# Designing a minibinder for an SRPBCC domain-containing protein

The target is an SRPBCC domain-containing protein from Pseudomonadota.

Target sequence: METIDIHHDLNAPAETVWAFLENYADIQAWWPKDGPVDIDRVEIEGEGVGLIRHIYNHGMPNAVSEQLDYLDPANRTLKLSIVCDRPAGLLQYRATGKVTELNEDRCRLTYHSEFETEPGRVEEARGFLLAAYQLMFTGLEQAAQRQLA

Starting binder: NEENRETAEFAARLLEVAEEAVRNGSPEEAVRKMKEFLRENLGPGVSFETRMQIVAALLRFFEQYPEVGEDDEFNRILRR

Modelled complex:
Amino acid sequence: METIDIHHDLNAPAETVWAFLENYADIQAWWPKDGPVDIDRVEIEGEGVGLIRHIYNHGMPNAVSEQLDYLDPANRTLKLSIVCDRPAGLLQYRATGKVTELNEDRCRLTYHSEFETEPGRVEEARGFLLAAYQLMFTGLEQAAQRQLA
Amino acid sequence: NEENRETAEFAARLLEVAEEAVRNGSPEEAVRKMKEFLRENLGPGVSFETRMQIVAALLRFFEQYPEVGEDDEFNRILRR
Repeated sequence: METIDIHHDLNAPAETVWAFLENYADIQAWWPKDGPVDIDRVEIEGEGVGLIRHIYNHGMPNAVSEQLDYLDPANRTLKLSIVCDRPAGLLQYRATGKVTELNEDRCRLTYHSEFETEPGRVEEARGFLLAAYQLMFTGLEQAAQRQLA
Repeated sequence: NEENRETAEFAARLLEVAEEAVRNGSPEEAVRKMKEFLRENLGPGVSFETRMQIVAALLRFFEQYPEVGEDDEFNRILRR
């Protein structure tokens, strides 16, 4: 069992950043638009807790599929897992994301993830996940700032 | 497997290019060399997973050399 604990402080209100994350089906609302990696489309299976977002990254024939396992708006906490087409040698992946208020204009997004990998691929998976988290932090801040401007 | 090996080799070569350029010059020269390497070796056939590992390598580099700063040209190259 491998873990990542990471956080980033965003120049945006907690409620704004949480609204983007809470709207699980619409990752394209905040994924970086002019970033290094694009999402071509997202297909949604189900609704509410248990819904799966099938994310088709540009140039890929298969989706990375992320299930919403838990949603707690009062504590601005969600949990998700990857349920098929696991990238970078991932076998199991679960994450908890939480938004906490720092002040009325700033918040902290904290991610705790737990994952297993194919033998010898831990560092590949860790690199993949850290890149994804950085893209998430960048995209959320940009999206929140665009909304507030 | 072969895709996993290719992914690891691409990112490792990129980091080697950067490290050599820092040793022989500067972090600014390493940025130039990394862009050159990506322009020469990156194309539409390069997988999403490899592109993510390149992002991971770039993040590692800019954490080590924060004075240089990342610019939008890397994003343009990676979108090729």

Every complex here is a computed model, and every outcome is predicted rather than measured.

## Helix 3 and its neighbour, helix 4

Problem: In the starting binder, F48 lies against target V37, N57, M60 and F128. Binder E49 meets target P87 and hydrogen-bonds to the A88 backbone, while binder L59 touches target A131 and Q134. What does F48L/E49R/L59I do?

Solution: The modelled interaction gets much weaker, so the start remains the working design. The variant has no reliable placement. Losing the aromatic ring may matter, but the three edits cannot be separated.

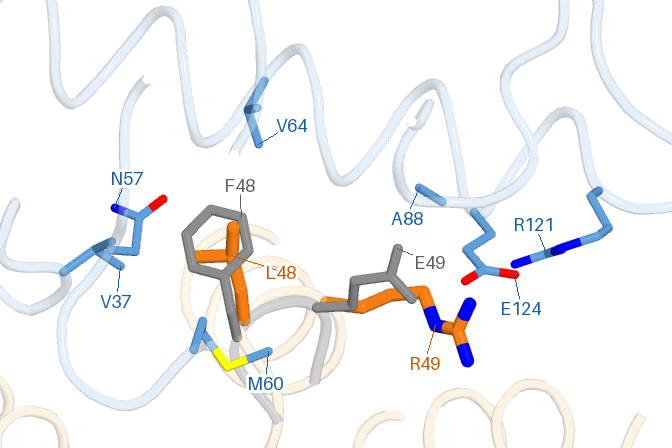
F48L and E49R near target V37, M60 and E124, with old side chains gray, new ones orange and target residues blue. Each close-up shows one of several predicted models, with close polar atoms joined by dashes; the text counts only contacts that most of the models share.

Problem: Binder L59 rests on target A131 and Q134, and binder N75, in helix 4, touches target G35. How does L59V/N75T fare?

Solution: It comes out ahead in the prediction and becomes the working design. V59 keeps target Q134, and T75 reaches both G35 and P36. Binder F48 gains a backbone hydrogen bond with target G59, and binder R79 gains contact with target G35. Threonine's methyl group may suit the proline ring, though either edit could be responsible.

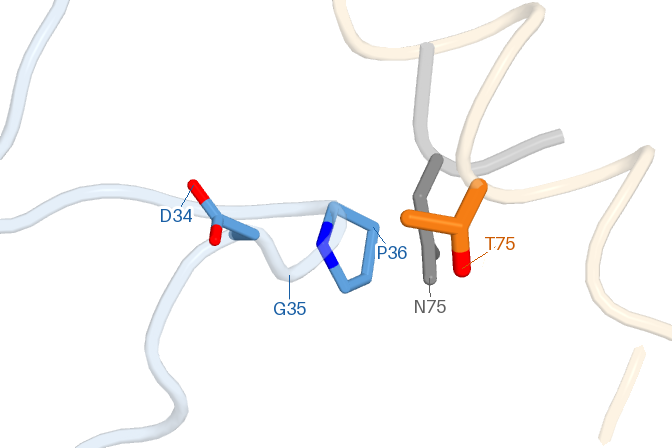
N75T beside target D34, G35 and P36.

Problem: Binder loop residue S47 grazes target G59, binder F48 occupies the patch around target M60, and binder M52 contacts target V37, F128, A131, A132 and L135. What follows from S47D/F48I/M52Y?

Solution: The edits are predicted to destabilize the complex greatly and are dropped. No dependable pose emerges. Tyrosine may crowd a hydrophobic site that suits flexible methionine, or isoleucine may cover too little of the ring's patch.

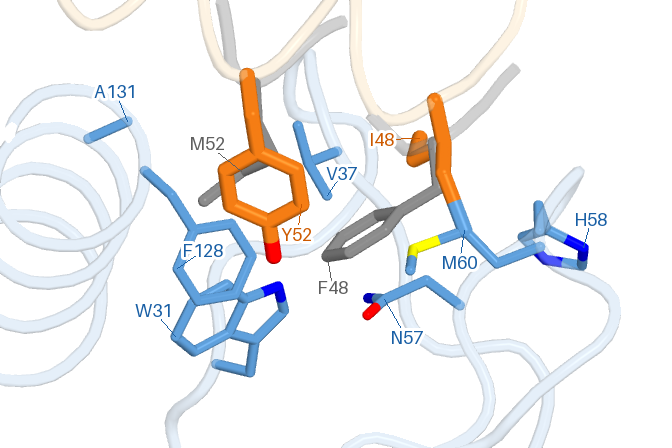
M52Y and F48I among target V37, M60, F128 and A131.

## Along the target loop around P36

Problem: On helix 3, R51 hydrogen-bonds to the backbone of target P36, and V55 sits against target P36 and A131. What happens with R51K/V55I?

Solution: This variant falls far behind in the prediction and is set aside. K51 keeps the hydrogen bond, while I55 trades target P36 for L135. Contacts appear elsewhere, but binder F48 loses target G59 and binder T75 loses target G35. The binder may have shifted unfavorably, through either edit or both.

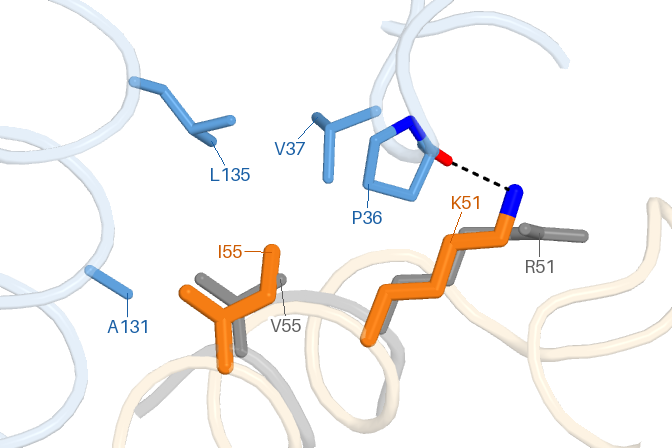
V55I and R51K with target P36, V37, A131 and L135.

Problem: Binder R79, near the end of helix 4, forms salt bridges with target D34 and D38 and a hydrogen bond to the G35 backbone. How does R79K compare?

Solution: The modelled interaction gets weaker, and arginine stays. Lysine retains the bonds to G35 and D38 but loses the bridge to D34. Arginine's broader charged group probably spans this acidic loop better.

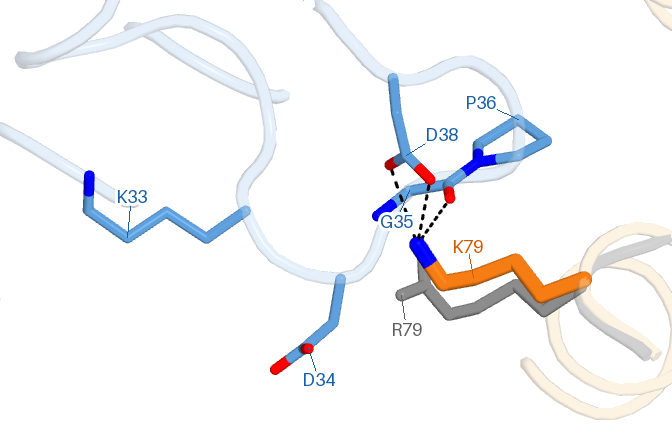
R79K beside target D34, G35 and D38.

Problem: Binder S47 brushes target G59, binder R51 bonds to the target's P36 backbone, and binder T75 touches target G35 and P36. What is the effect of S47E/R51N/T75M?

Solution: A large destabilization is predicted, so none of the edits is kept. E47 finds no lasting partner, N51 still bonds to P36, and M75 touches only P36. Binder F48 and E49 lose hydrogen bonds to target G59 and A88, suggesting that the start of helix 3 is disturbed.

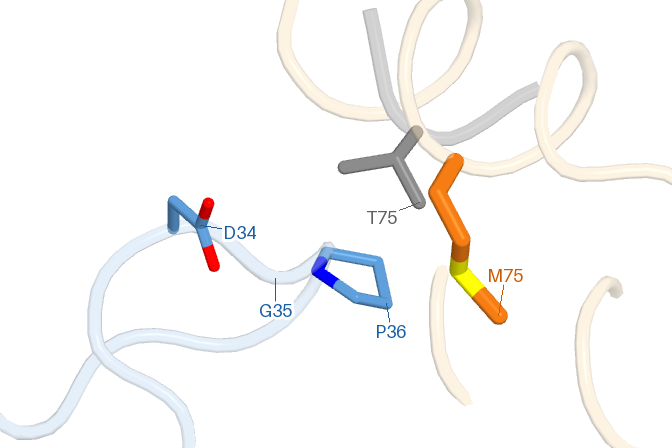
T75M next to target D34, G35 and P36.

## The target helix and its neighbouring loops

Problem: Binder N4, in helix 1, has no persistent target contact in the working design. What does N4R bring?

Solution: It comes out behind in the prediction and is discarded. R4 forms a salt bridge with target E124 but also presses against positively charged target R121, and binder F48 loses target G59. Repulsion may outweigh the new pairing.

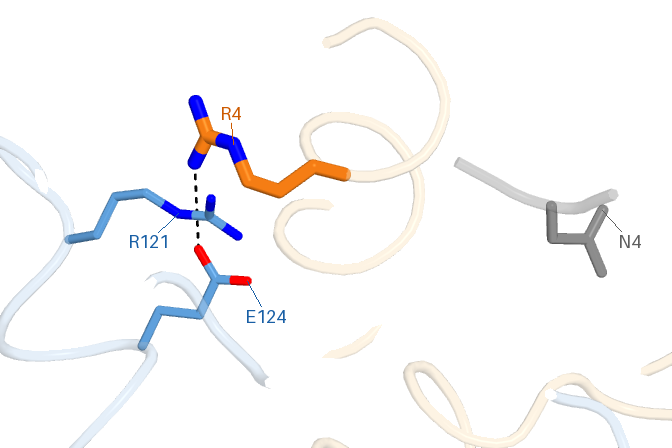
N4R near target R121 and E124, with the old binder overlaid on the new pose.

Problem: Binder V55 contacts P36 in the target's loop and A131 in its helix. What does V55I do alone?

Solution: The modelled interaction gets stronger, and I55 joins the working design. It keeps both partners. Binder Q53 gains contact with target E124 and G127, and binder V59 with target L130, although binder M52 loses target V37. The extra carbon plausibly improves the fit. The earlier R51K/V55I result therefore points to K51, alone or combined with I55.

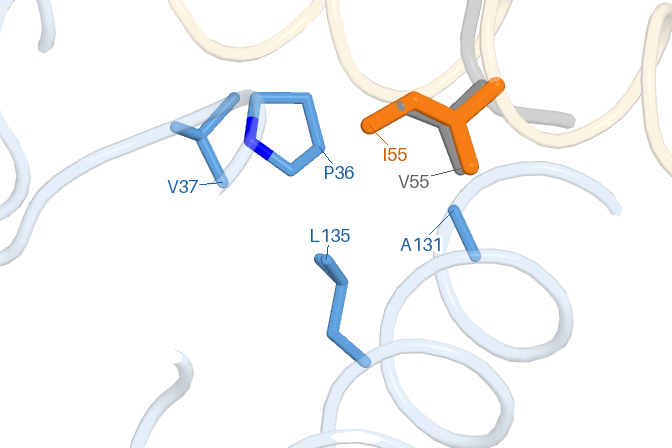
V55I among target P36, V37, A131 and L135.

Problem: Binder E49 touches target F128 and hydrogen-bonds to the A88 backbone, while binder Q53 bonds to the backbone of target E124. Where does E49F/Q53L land?

Solution: It lands far behind in the prediction, leaving the working design unchanged. F49 lies on target M60 and P87, and L53 only skims E124 and F128. Neither side chain can form hydrogen bonds, and the new nonpolar contact apparently does not compensate.

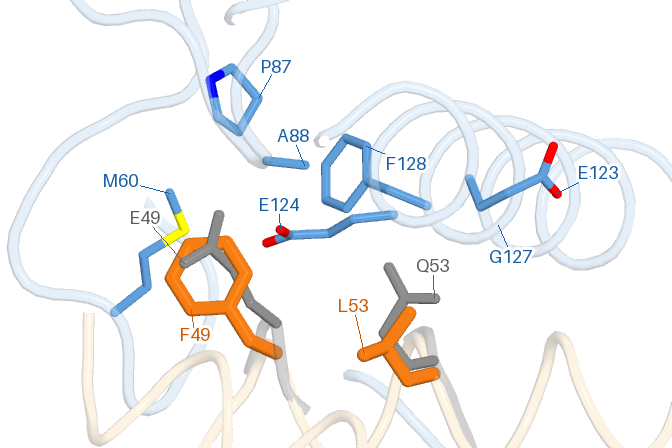
Q53L and E49F with target M60, P87, E124 and F128.

Problem: Binder L78, in helix 4, leans on target P36. How does the complex respond to L78Q?

Solution: The modelled interaction gets much weaker, so leucine remains. Q78 still touches P36, but a polar amide is probably a poorer partner for proline's nonpolar ring. Other contacts rearrange too, with binder Q53 losing its packing against target E124 and G127.

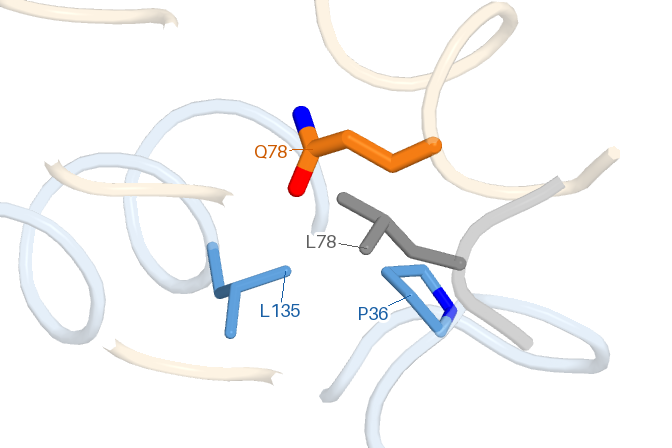
L78Q near target P36 and L135, with the old binder overlaid on the new pose.

## The target-facing side of helix 3

Problem: Binder F48 covers the patch containing target V37, M60 and F128. Binder Q53 bonds to target E124, and binder A56 touches target G127. What comes of F48N/Q53T/A56R?

Solution: The variant is predicted to destabilize the complex severely and is not adopted. Its position is too uncertain to assign contacts. Removing the ring, shortening residue 53 and placing bulky arginine against the target helix could each contribute.

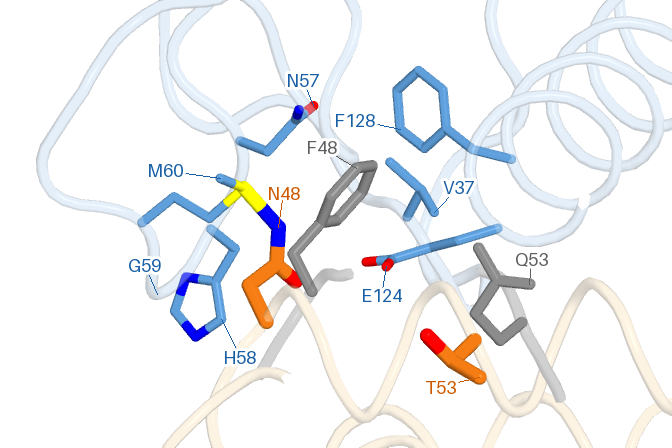
F48N and Q53T with target V37, M60, E124 and F128.

Problem: Binder R51 now only grazes target V37, binder Q53 bonds to the target's E124 backbone, and binder R79 pairs with target D38. How does R51V/Q53H/R79K perform?

Solution: It trails far behind in the prediction, with no trustworthy pose, and is dropped. R79K was unfavorable alone and may explain part of this, but the other edits' shares are unknown.

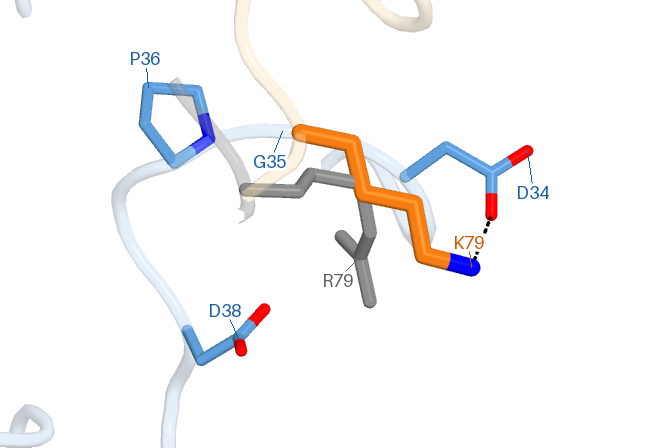
R79K alongside target D34, G35, P36 and D38.

Problem: Binder Q53 lies against target E124 and G127, hydrogen-bonding to the E124 backbone. What does Q53W change?

Solution: The modelled interaction weakens sharply, and glutamine is retained. W53 touches target E123 and G127 without that hydrogen bond, and binder V59 and R60 lose target L130. This single edit suggests that a slender polar side chain fits here, whereas a large ring displaces the neighbouring contacts.

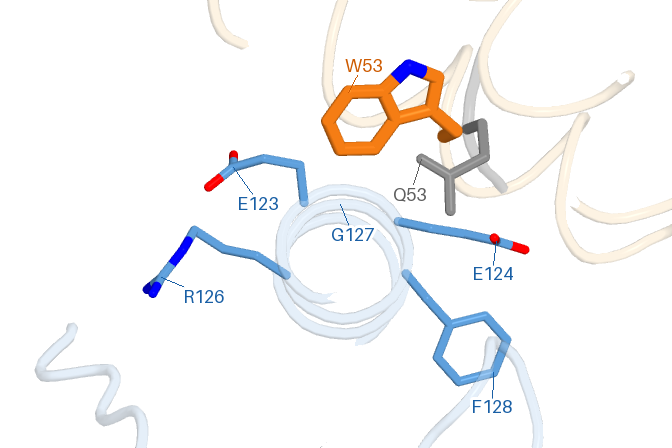
Q53W against target E123, E124 and G127.

Problem: Binder M52 nestles among target F128, A131, A132 and L135, while binder R79 engages target D34, G35 and D38. What results from M52R/R79G?

Solution: The pair is predicted to be strongly destabilizing and is left behind. The model cannot place the binder with confidence. Likely causes are a charge introduced into a hydrophobic site and the removal of the side chain that pairs with the acidic loop.

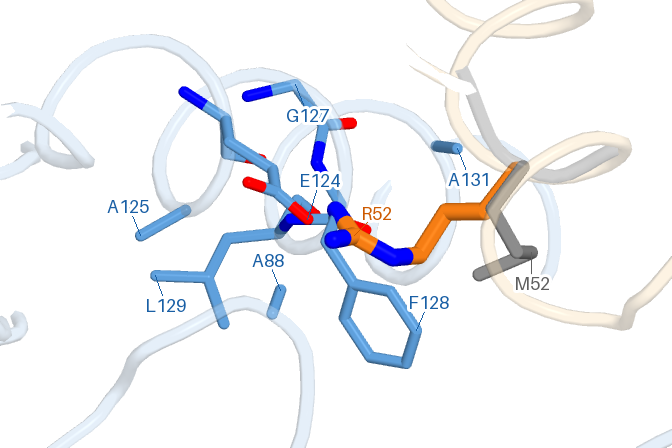
M52R near target F128 and A131, with the variant overlaid on the earlier design's pose.

Problem: Binder F48 sits on the patch around target M60, binder E49 bonds to the target's A88 backbone, and binder R51 lightly touches target V37. How does F48Y/E49F/R51A turn out?

Solution: It comes out far behind in the prediction, and the working design stands. There is no reliable pose to explain why. Tyrosine preserves an aromatic ring, but its hydroxyl or either accompanying edit could be the obstacle.

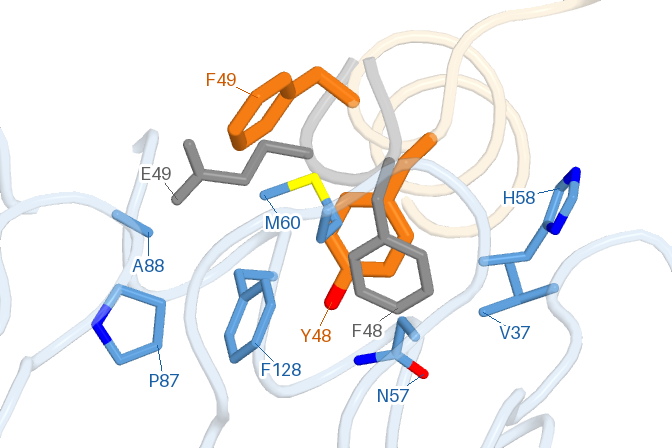
F48Y and E49F among target V37, M60, P87 and F128.

Problem: Further along helix 3, A56 touches target G127, R60 touches target L130, and E63 has no regular target partner. What does A56G/R60E/E63M do?

Solution: It is predicted to stabilize the complex and becomes the working design. G56 skims target G127, L130 and A131, E60 keeps L130 despite nearing the like-charged target E123, and M63 makes no lasting contact. Binder R51 regains its bond to target P36, and binder E49 meets target M60. Glycine might let the helix settle differently, but the contacts offer no clear explanation and no edit is isolated.

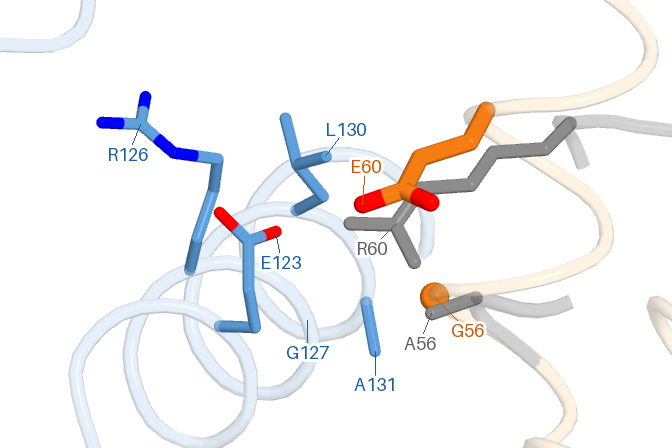
R60E and A56G facing target E123, G127, L130 and A131.

Problem: Binder F48 contacts target V37, N57, M60 and F128, binder E49 touches target M60, and binder V59 meets target L130 and Q134. What happens with F48D/E49G/V59L?

Solution: The modelled interaction gets far weaker, and the edits are rejected. No convincing placement is found. Aspartate probably suits the largely nonpolar patch poorly, while glycine may loosen the start of the helix.

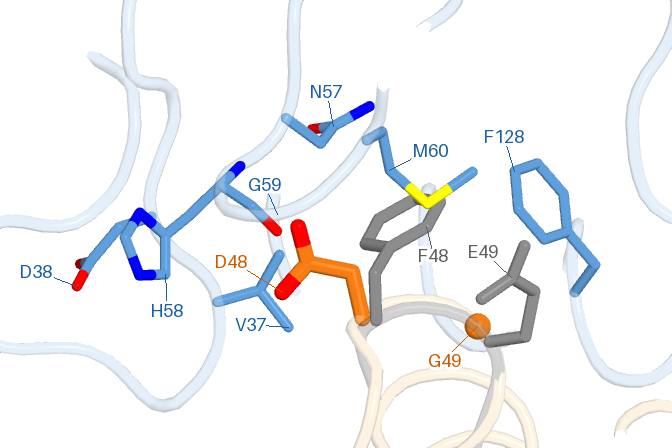
F48D and E49G near target V37, M60 and F128, with the variant overlaid on the earlier design's pose.

## The whole interface

The best design carries V55I/A56G/L59V/R60E/E63M/N75T. It comes out far ahead of the start in the prediction, with a confidently modelled interface.

Final binder: NEENRETAEFAARLLEVAEEAVRNGSPEEAVRKMKEFLRENLGPGVSFETRMQIIGALVEFFMQYPEVGEDDEFTRILRR

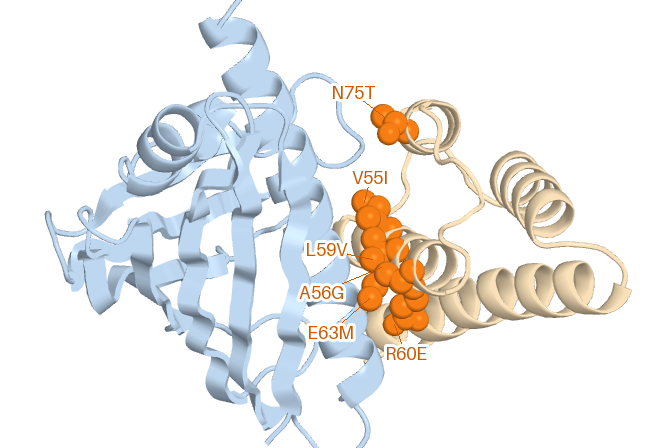
The final complex, with the target pale blue, the binder pale orange and side chains that differ from the start as orange spheres.

The predictions favor a hydrophobic face on binder helix 3, with F48 on target V37, M60 and F128, M52 against the target helix, and I55 spanning target P36 and A131. Every variant replacing F48 or M52 fares much worse, although each also carries other edits. Small residues at binder positions 56 and 59, and threonine at 75, have support only in combinations.

Around that face, the models favor binder Q53 and probably R51 for hydrogen bonds to the target backbone, nonpolar L78 on target P36, and R79 beside the target's acidic loop. They argue against a bulky ring at binder position 53, a polar amide at 78, lysine at 79, and arginine at 4, where it meets the target's own R121.